# Side-chain substitutions in a minibinder against a Porticoccaceae DUF2288 protein

The starting design was a helical minibinder of 77 residues, set against a DUF2288 domain-containing protein from a Porticoccaceae bacterium.

Target: MDDLRDHLNLETGKISWRELQKHYAAGNVMAVCKGADLIEIAIAFHEDKRSRVESWLSDKTLFEIDDQLALKLHETDAEHWAVVIPPFVLVQET

Starting binder: QPPLSFRERLAIRARQRRARAIVDFARRASGAALAALRSQISLLDPETREELRREVRAEARSEGLDPRRFDDLLDAQ

Here is the predicted structure of the unmutated complex.
């Protein structure tokens, strides 16, 4: 019921772009736009809910960080919330 | 062997897009921009770096370029 959500909330941490950059270089980062529920999306990844994940990708709620955005995040050393659902690190700007 | 999960297929596509972005960037970049890319790649562990090298070579090949053209980016010191 809520046990997975509670667990993922506890596993969610803050990460600076400096630390996130190696995961980005590997192609393992998925970003979540502000205002969306990072943990709900992490649950969907954990449970392999294809249709939900594809819907969020389609409407850009969930997206890959392109190199233009990565440069901006690098310059500001932007802080993100991060939760790991292997092989991905799901992130959302604070 | 079992079929790939949704997450596994998504990860493969993401790695391929990363490789494509590297090739597209490296074709246009020079000097400091290339050094910055090499520095970023140097953060990868060896296994991940070799996986990325394979994808970069595949992407270069698909674009009609020498598959090994970008190897020195992946050999970062």

Helix 1 of the binder supplied most of the interface. Its Leu10 rested on target Met30, Phe45 and Phe88, while its Arg7 formed a salt bridge with target Asp48 and hydrogen bonds to the nearby backbone. Helix 2, the following loop and helix 3 lay against the target's stretch from Gln21 to Ala26.

All structures and binding effects here were computed, and none has been tested experimentally. Each variant was made from the current lead, initially the starting design, and compared with it.

## Arginine 7 to tyrosine, arginine 17 to glutamate

This pair was a large predicted loss, and the variant could not be placed reliably on the target. Both helix 1 arginines had formed salt bridges, with target Asp48 and Glu64 respectively. Tyrosine lacks the charge, and glutamate would probably repel Glu64.

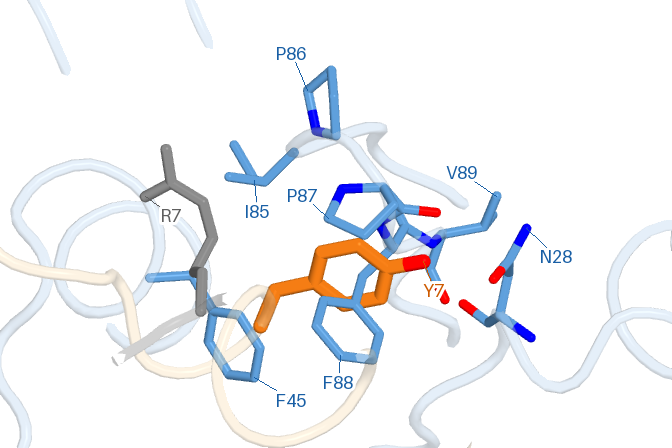
Arginine 7 to tyrosine, overlaid on the earlier pose near target Phe45, Ile85 and Pro86, with the old side chain gray, the new one orange and target residues blue. Dashes in these pictures mark polar contacts in a single prediction; only those that persist from model to model count as bonds in the text.

## Arginine 15 to lysine, leucine 44 to alanine

The variant was a much poorer predicted binder. Lys15 kept the hydrogen bond to the backbone of target Ala26 and added one to Asn28, but the smaller Ala44 in the loop no longer reached Ala26. Binder Arg18 and Gln40 also lost hold of target Ala25, suggesting that this whole patch had loosened.

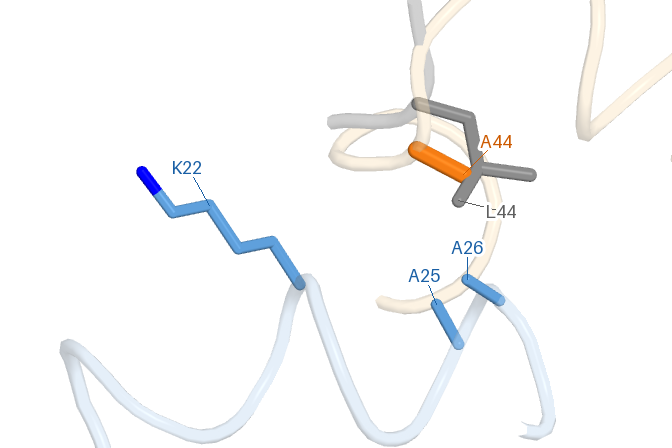
Leucine 44 to alanine, beside target Lys22, Ala25 and Ala26.

## Alanine 14 to leucine, leucine 44 to methionine

A large predicted loss followed, with no dependable binding pose. Ala14, in helix 1, had only grazed target Gly27, Glu64 and Phe88, perhaps in a gap too narrow for leucine. Flexible methionine may also have covered target Ala25 and Ala26 less well than Leu44.

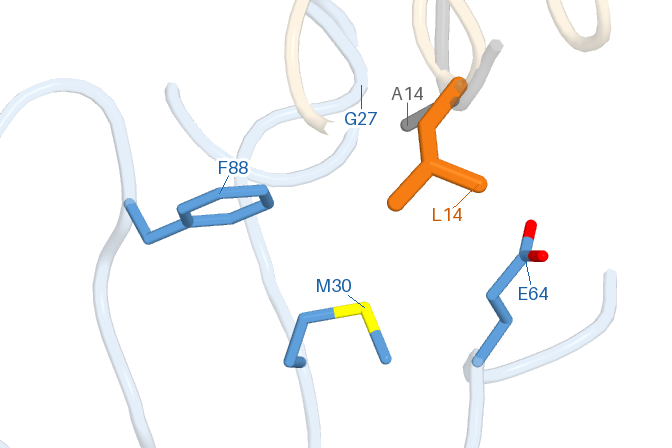
Alanine 14 to leucine, among target Gly27, Met30, Glu64 and Phe88.

## Arginine 7 to glutamine, alanine 11 to proline, leucine 43 to isoleucine

Predicted binding fell sharply, and the pose was uncertain. Glutamine gave up the charge facing target Asp48, and proline may have distorted helix 1 where Ala11 had met target Pro87 and Phe88. Any effect in helix 2, where Leu43 had touched target Gln21 and Lys22, could not be separated.

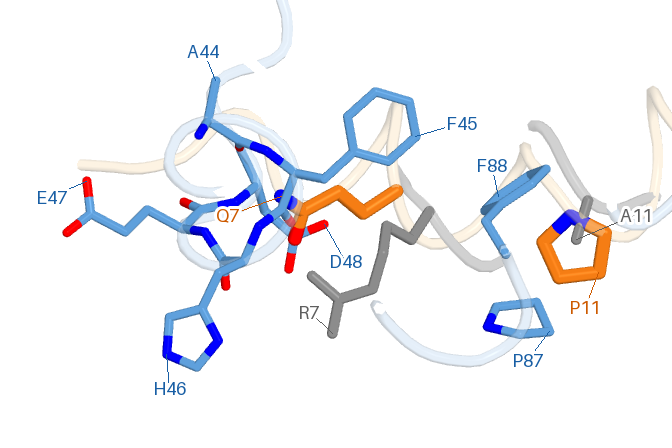
Arginine 7 to glutamine and alanine 11 to proline, overlaid on the earlier pose near target Asp48, Pro87 and Phe88.

## Alanine 14 to valine, arginine 17 to glutamate

This was a far poorer predicted binder, again without a credible pose. Branched valine suits helices less well than alanine and may have crowded target Gly27, while Glu17 would have faced the like charge of target Glu64.

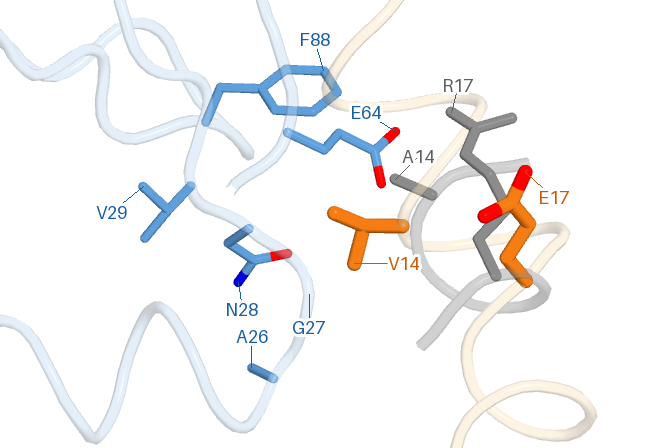
Alanine 14 to valine and arginine 17 to glutamate, overlaid on the earlier pose near target Gly27, Glu64 and Phe88.

## Leucine 10 to tyrosine, alanine 11 to serine, arginine 15 to tyrosine

Together these gave a large predicted loss and an unresolved pose. Tyr10 and Ser11 would have brought hydroxyls to the nonpolar surface around target Phe88, plausibly at a cost. Tyr15 replaced the arginine that had hydrogen-bonded to target Ala26.

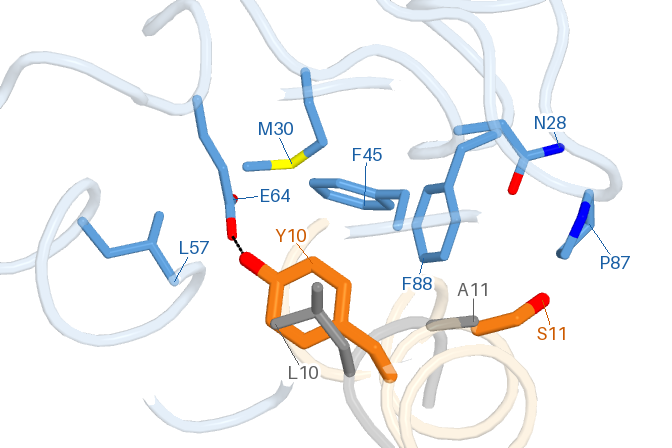
Leucine 10 to tyrosine and alanine 11 to serine, near target Met30, Phe45, Pro87 and Phe88.

## Arginine 7 to histidine, leucine 10 to phenylalanine

The result was a poorer predicted binder. Phe10 kept leucine's partners and also reached target Leu57, and binder Arg28 gained a salt bridge with target Asp67. His7 retained backbone hydrogen bonds to target Phe45, Pro86 and Asp48, but lost the one to His46 and the Asp48 salt bridge, which may have outweighed the additions.

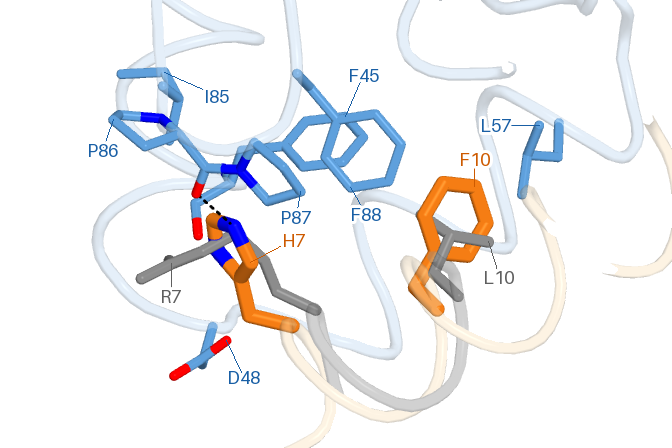
Arginine 7 to histidine and leucine 10 to phenylalanine, with target Phe45, Asp48, Leu57 and Phe88.

## Leucine 10 to lysine, arginine 15 to serine, arginine 17 to tyrosine

The predicted loss was large, and no convincing complex emerged. Burying lysine's charge against target Met30, Phe45 and Phe88 was a likely problem, though the arginines that had bonded to target Ala26 and Glu64 were gone too.

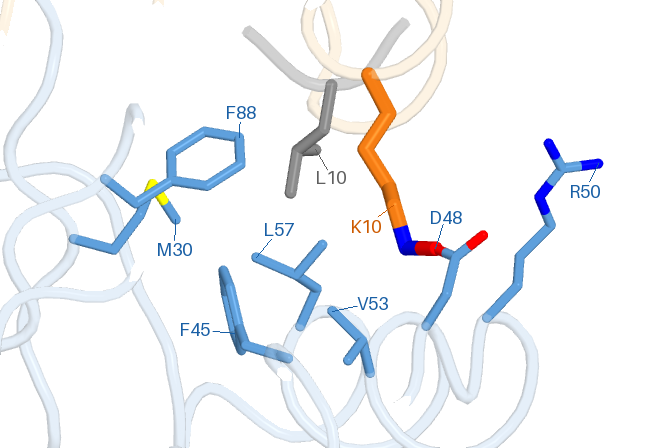
Leucine 10 to lysine, near target Met30, Phe45 and Phe88.

## Phenylalanine 6 to tyrosine, alanine 36 to tyrosine, leucine 44 to isoleucine

This variant was a better predicted binder and became the current lead. In helix 1, Tyr6 kept the ring's packing on target Arg50, Val53 and Glu54, reached Asp48, and added a hydrogen bond to Glu54. In helix 2, Tyr36 extended to target Leu71 and His74, where alanine had made no lasting contact. Ile44 still covered target Ala25 and Ala26, and binder Arg13 gained a salt bridge with Glu54. The benefit could not be assigned to any one substitution.

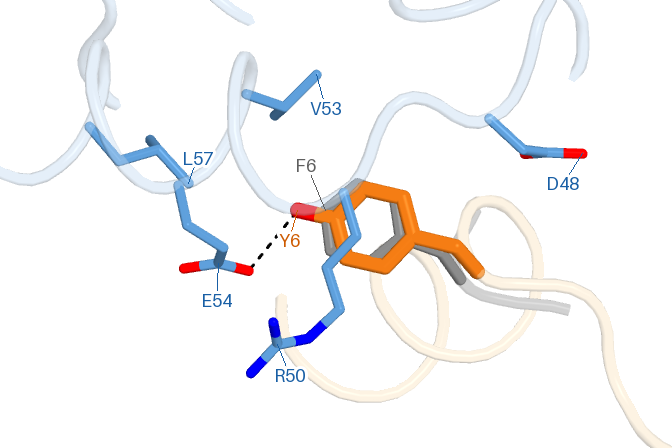
Phenylalanine 6 to tyrosine, beside target Asp48, Arg50, Val53 and Glu54.

## Tyrosine 6 to glutamate, arginine 7 to leucine, arginine 18 to leucine

These produced a much poorer predicted binder with no trustworthy pose. Glu6 put a negative charge near target Asp48 and Glu54. Neither leucine could reproduce arginine's polar contacts, which at position 18 in helix 1 had included hydrogen bonds to target Tyr24 and Ala25 and a salt bridge with Asp67.

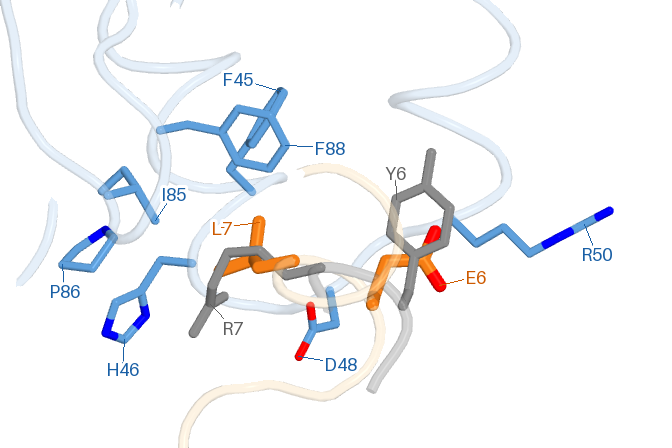
Tyrosine 6 to glutamate and arginine 7 to leucine, overlaid on the earlier pose near target Phe45, Asp48 and Arg50.

## Arginine 15 to asparagine, arginine 17 to tyrosine

The pair brought a large predicted loss. Asn15, probably too short, lost the hydrogen bonds to target Ala26 and Asn28. Tyr17 lay against target Glu64, which Arg17 had only brushed in the current lead, so the contacts did not fully explain the size of the drop.

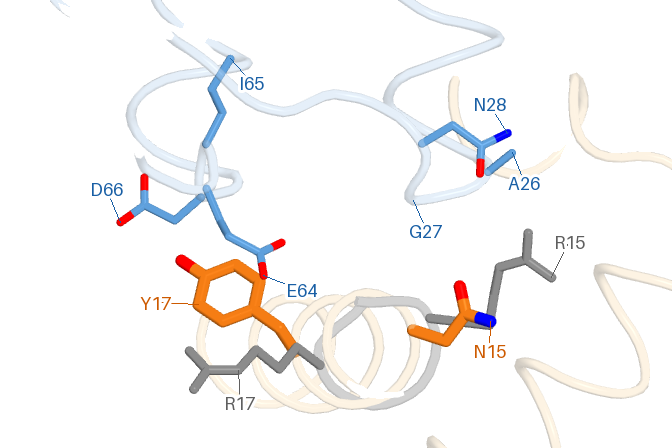
Arginine 15 to asparagine and arginine 17 to tyrosine, near target Ala26, Asn28 and Glu64.

## Arginine 18 to isoleucine, tyrosine 36 to asparagine, isoleucine 44 to glutamine

Here too the predicted loss was large and the pose undetermined. Ile18 could not bridge to target Asp67, Asn36 lacked the ring that had reached target Leu71 and His74, and polar Gln44 probably suited target Ala25 and Ala26 poorly.

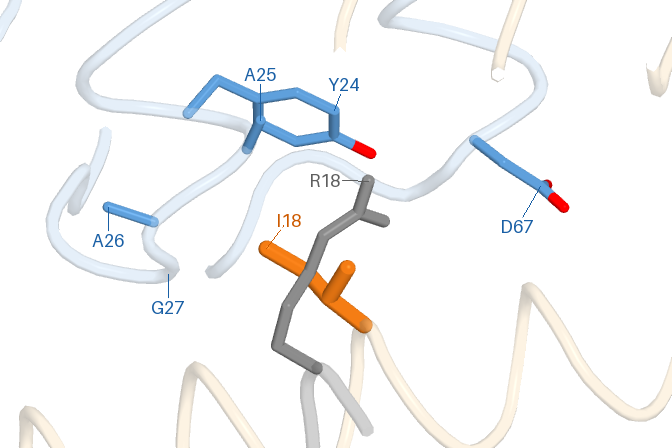
Arginine 18 to isoleucine, near target Tyr24, Ala25 and Asp67.

## Serine 39 to tyrosine, glutamine 40 to leucine

These helix 2 substitutions gave a predicted gain, and the variant became the current lead. Gln40 had packed only on target Gln21, whereas Leu40 also covered Tyr24 and Ala25, a plausible match of nonpolar surfaces. Tyr39 just skimmed Gln21, and binder Tyr36 gained a hydrogen bond to target Trp17. The contacts pointed toward Leu40, although it was never tested alone.

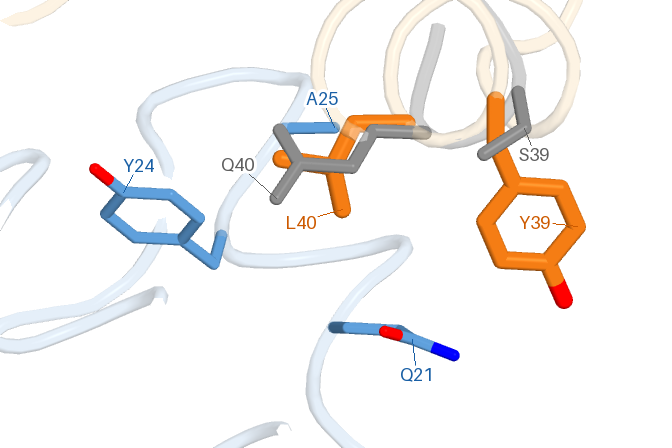
Serine 39 to tyrosine and glutamine 40 to leucine, against target Gln21, Tyr24 and Ala25.

## Serine 5 to glycine, arginine 13 to glutamate, threonine 48 to serine

This combination was a poorer predicted binder. Reversing the charge at position 13 in helix 1 removed the salt bridge with target Glu54, a likely contributor. Gly5 in the opening loop still grazed target Asp48, while Ser48 in helix 3 lost threonine's faint touch on target Ala26. Binder Arg15 also lost its hydrogen bond to Ala26.

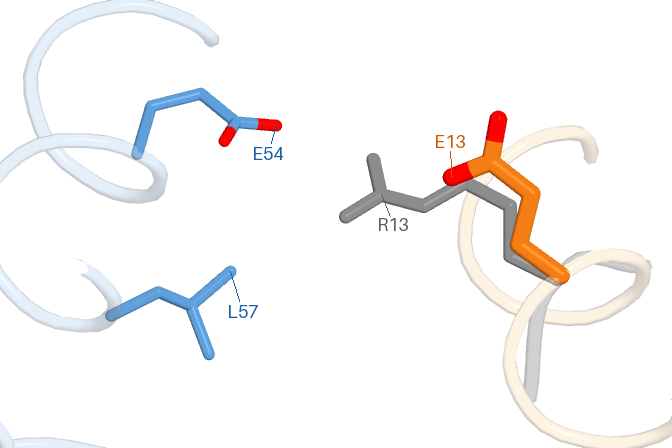
Arginine 13 to glutamate, near target Glu54 and Leu57.

## Tyrosine 6 to phenylalanine, alanine 11 to serine, arginine 15 to lysine

The outcome was a predicted loss. Phe6 preserved the ring's packing but had no hydroxyl for target Glu54, Ser11 lost contact with target Pro87, and Lys15 made no hydrogen bond to target Ala26. These small deficits may have added up.

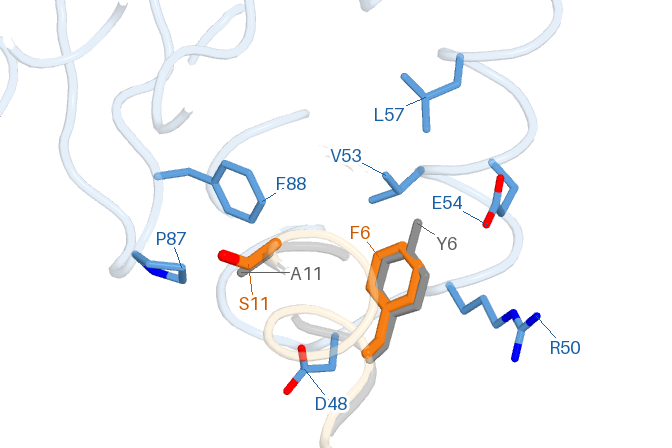
Tyrosine 6 to phenylalanine and alanine 11 to serine, with target Glu54, Pro87 and Phe88.

## Serine 5 to threonine, alanine 21 to glycine, leucine 52 to isoleucine

A better predicted binder resulted and became the current lead. In helix 3, Ile52 packed against target Ala26, where leucine had only brushed Ala25, and binder Tyr36 added contact with target Ala70. Thr5 and helix 1's Gly21 lay only lightly against target Asp48 and Asp67, respectively. Closer nonpolar packing may have helped, but no substitution was isolated.

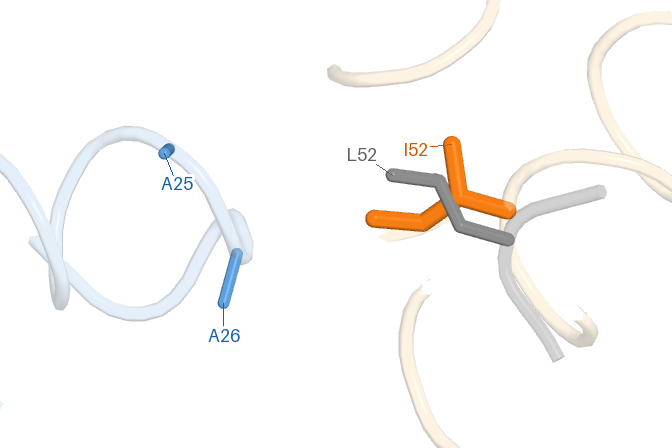
Leucine 52 to isoleucine, beside target Ala25 and Ala26.

## The final design and what the target favored

That last variant was the best overall, a far better predicted binder than the start, with a confidently modelled interface. It carried Thr5, Tyr6, Gly21, Tyr36, Tyr39, Leu40, Ile44 and Ile52.

Final binder: QPPLTYRERLAIRARQRRARGIVDFARRASGAALAYLRYLISLIDPETREEIRREVRAEARSEGLDPRRFDDLLDAQ

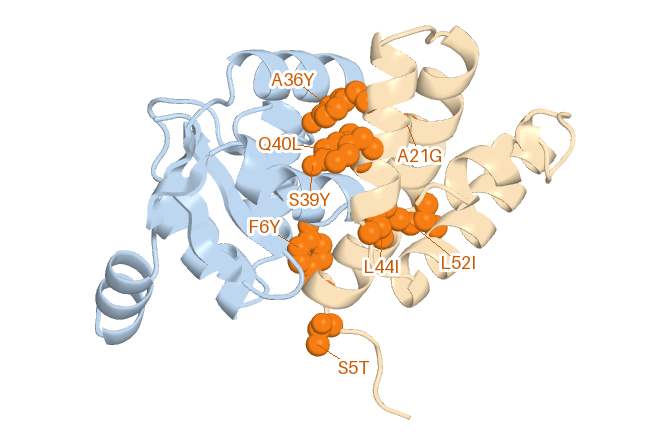
The final complex, with the target pale blue, the binder pale orange and side chains that differ from the start shown as orange spheres.

The predictions favored a helix 1 with nonpolar Leu10 and small Ala11 against the target surface around Phe88, and Tyr6 offering a ring and a hydroxyl to target Glu54. Around these they favored arginines: binder positions 7, 13, 17 and 18 paired with target Asp48, Glu54, Glu64 and Asp67, and position 15 bonded to the backbone of target Ala26. Beyond helix 1, they favored tyrosine at 36, reaching target Trp17, Leu71 and His74, and branched nonpolar side chains at 40, 44 and 52 over target Tyr24, Ala25 and Ala26.

They disfavored replacing those arginines, placing acidic residues opposite the target's carboxylates, enlarging Ala14, putting polar groups or proline at 10 or 11, and using a small or polar residue at 44. Because every variant combined substitutions, these single-position preferences remain inferences.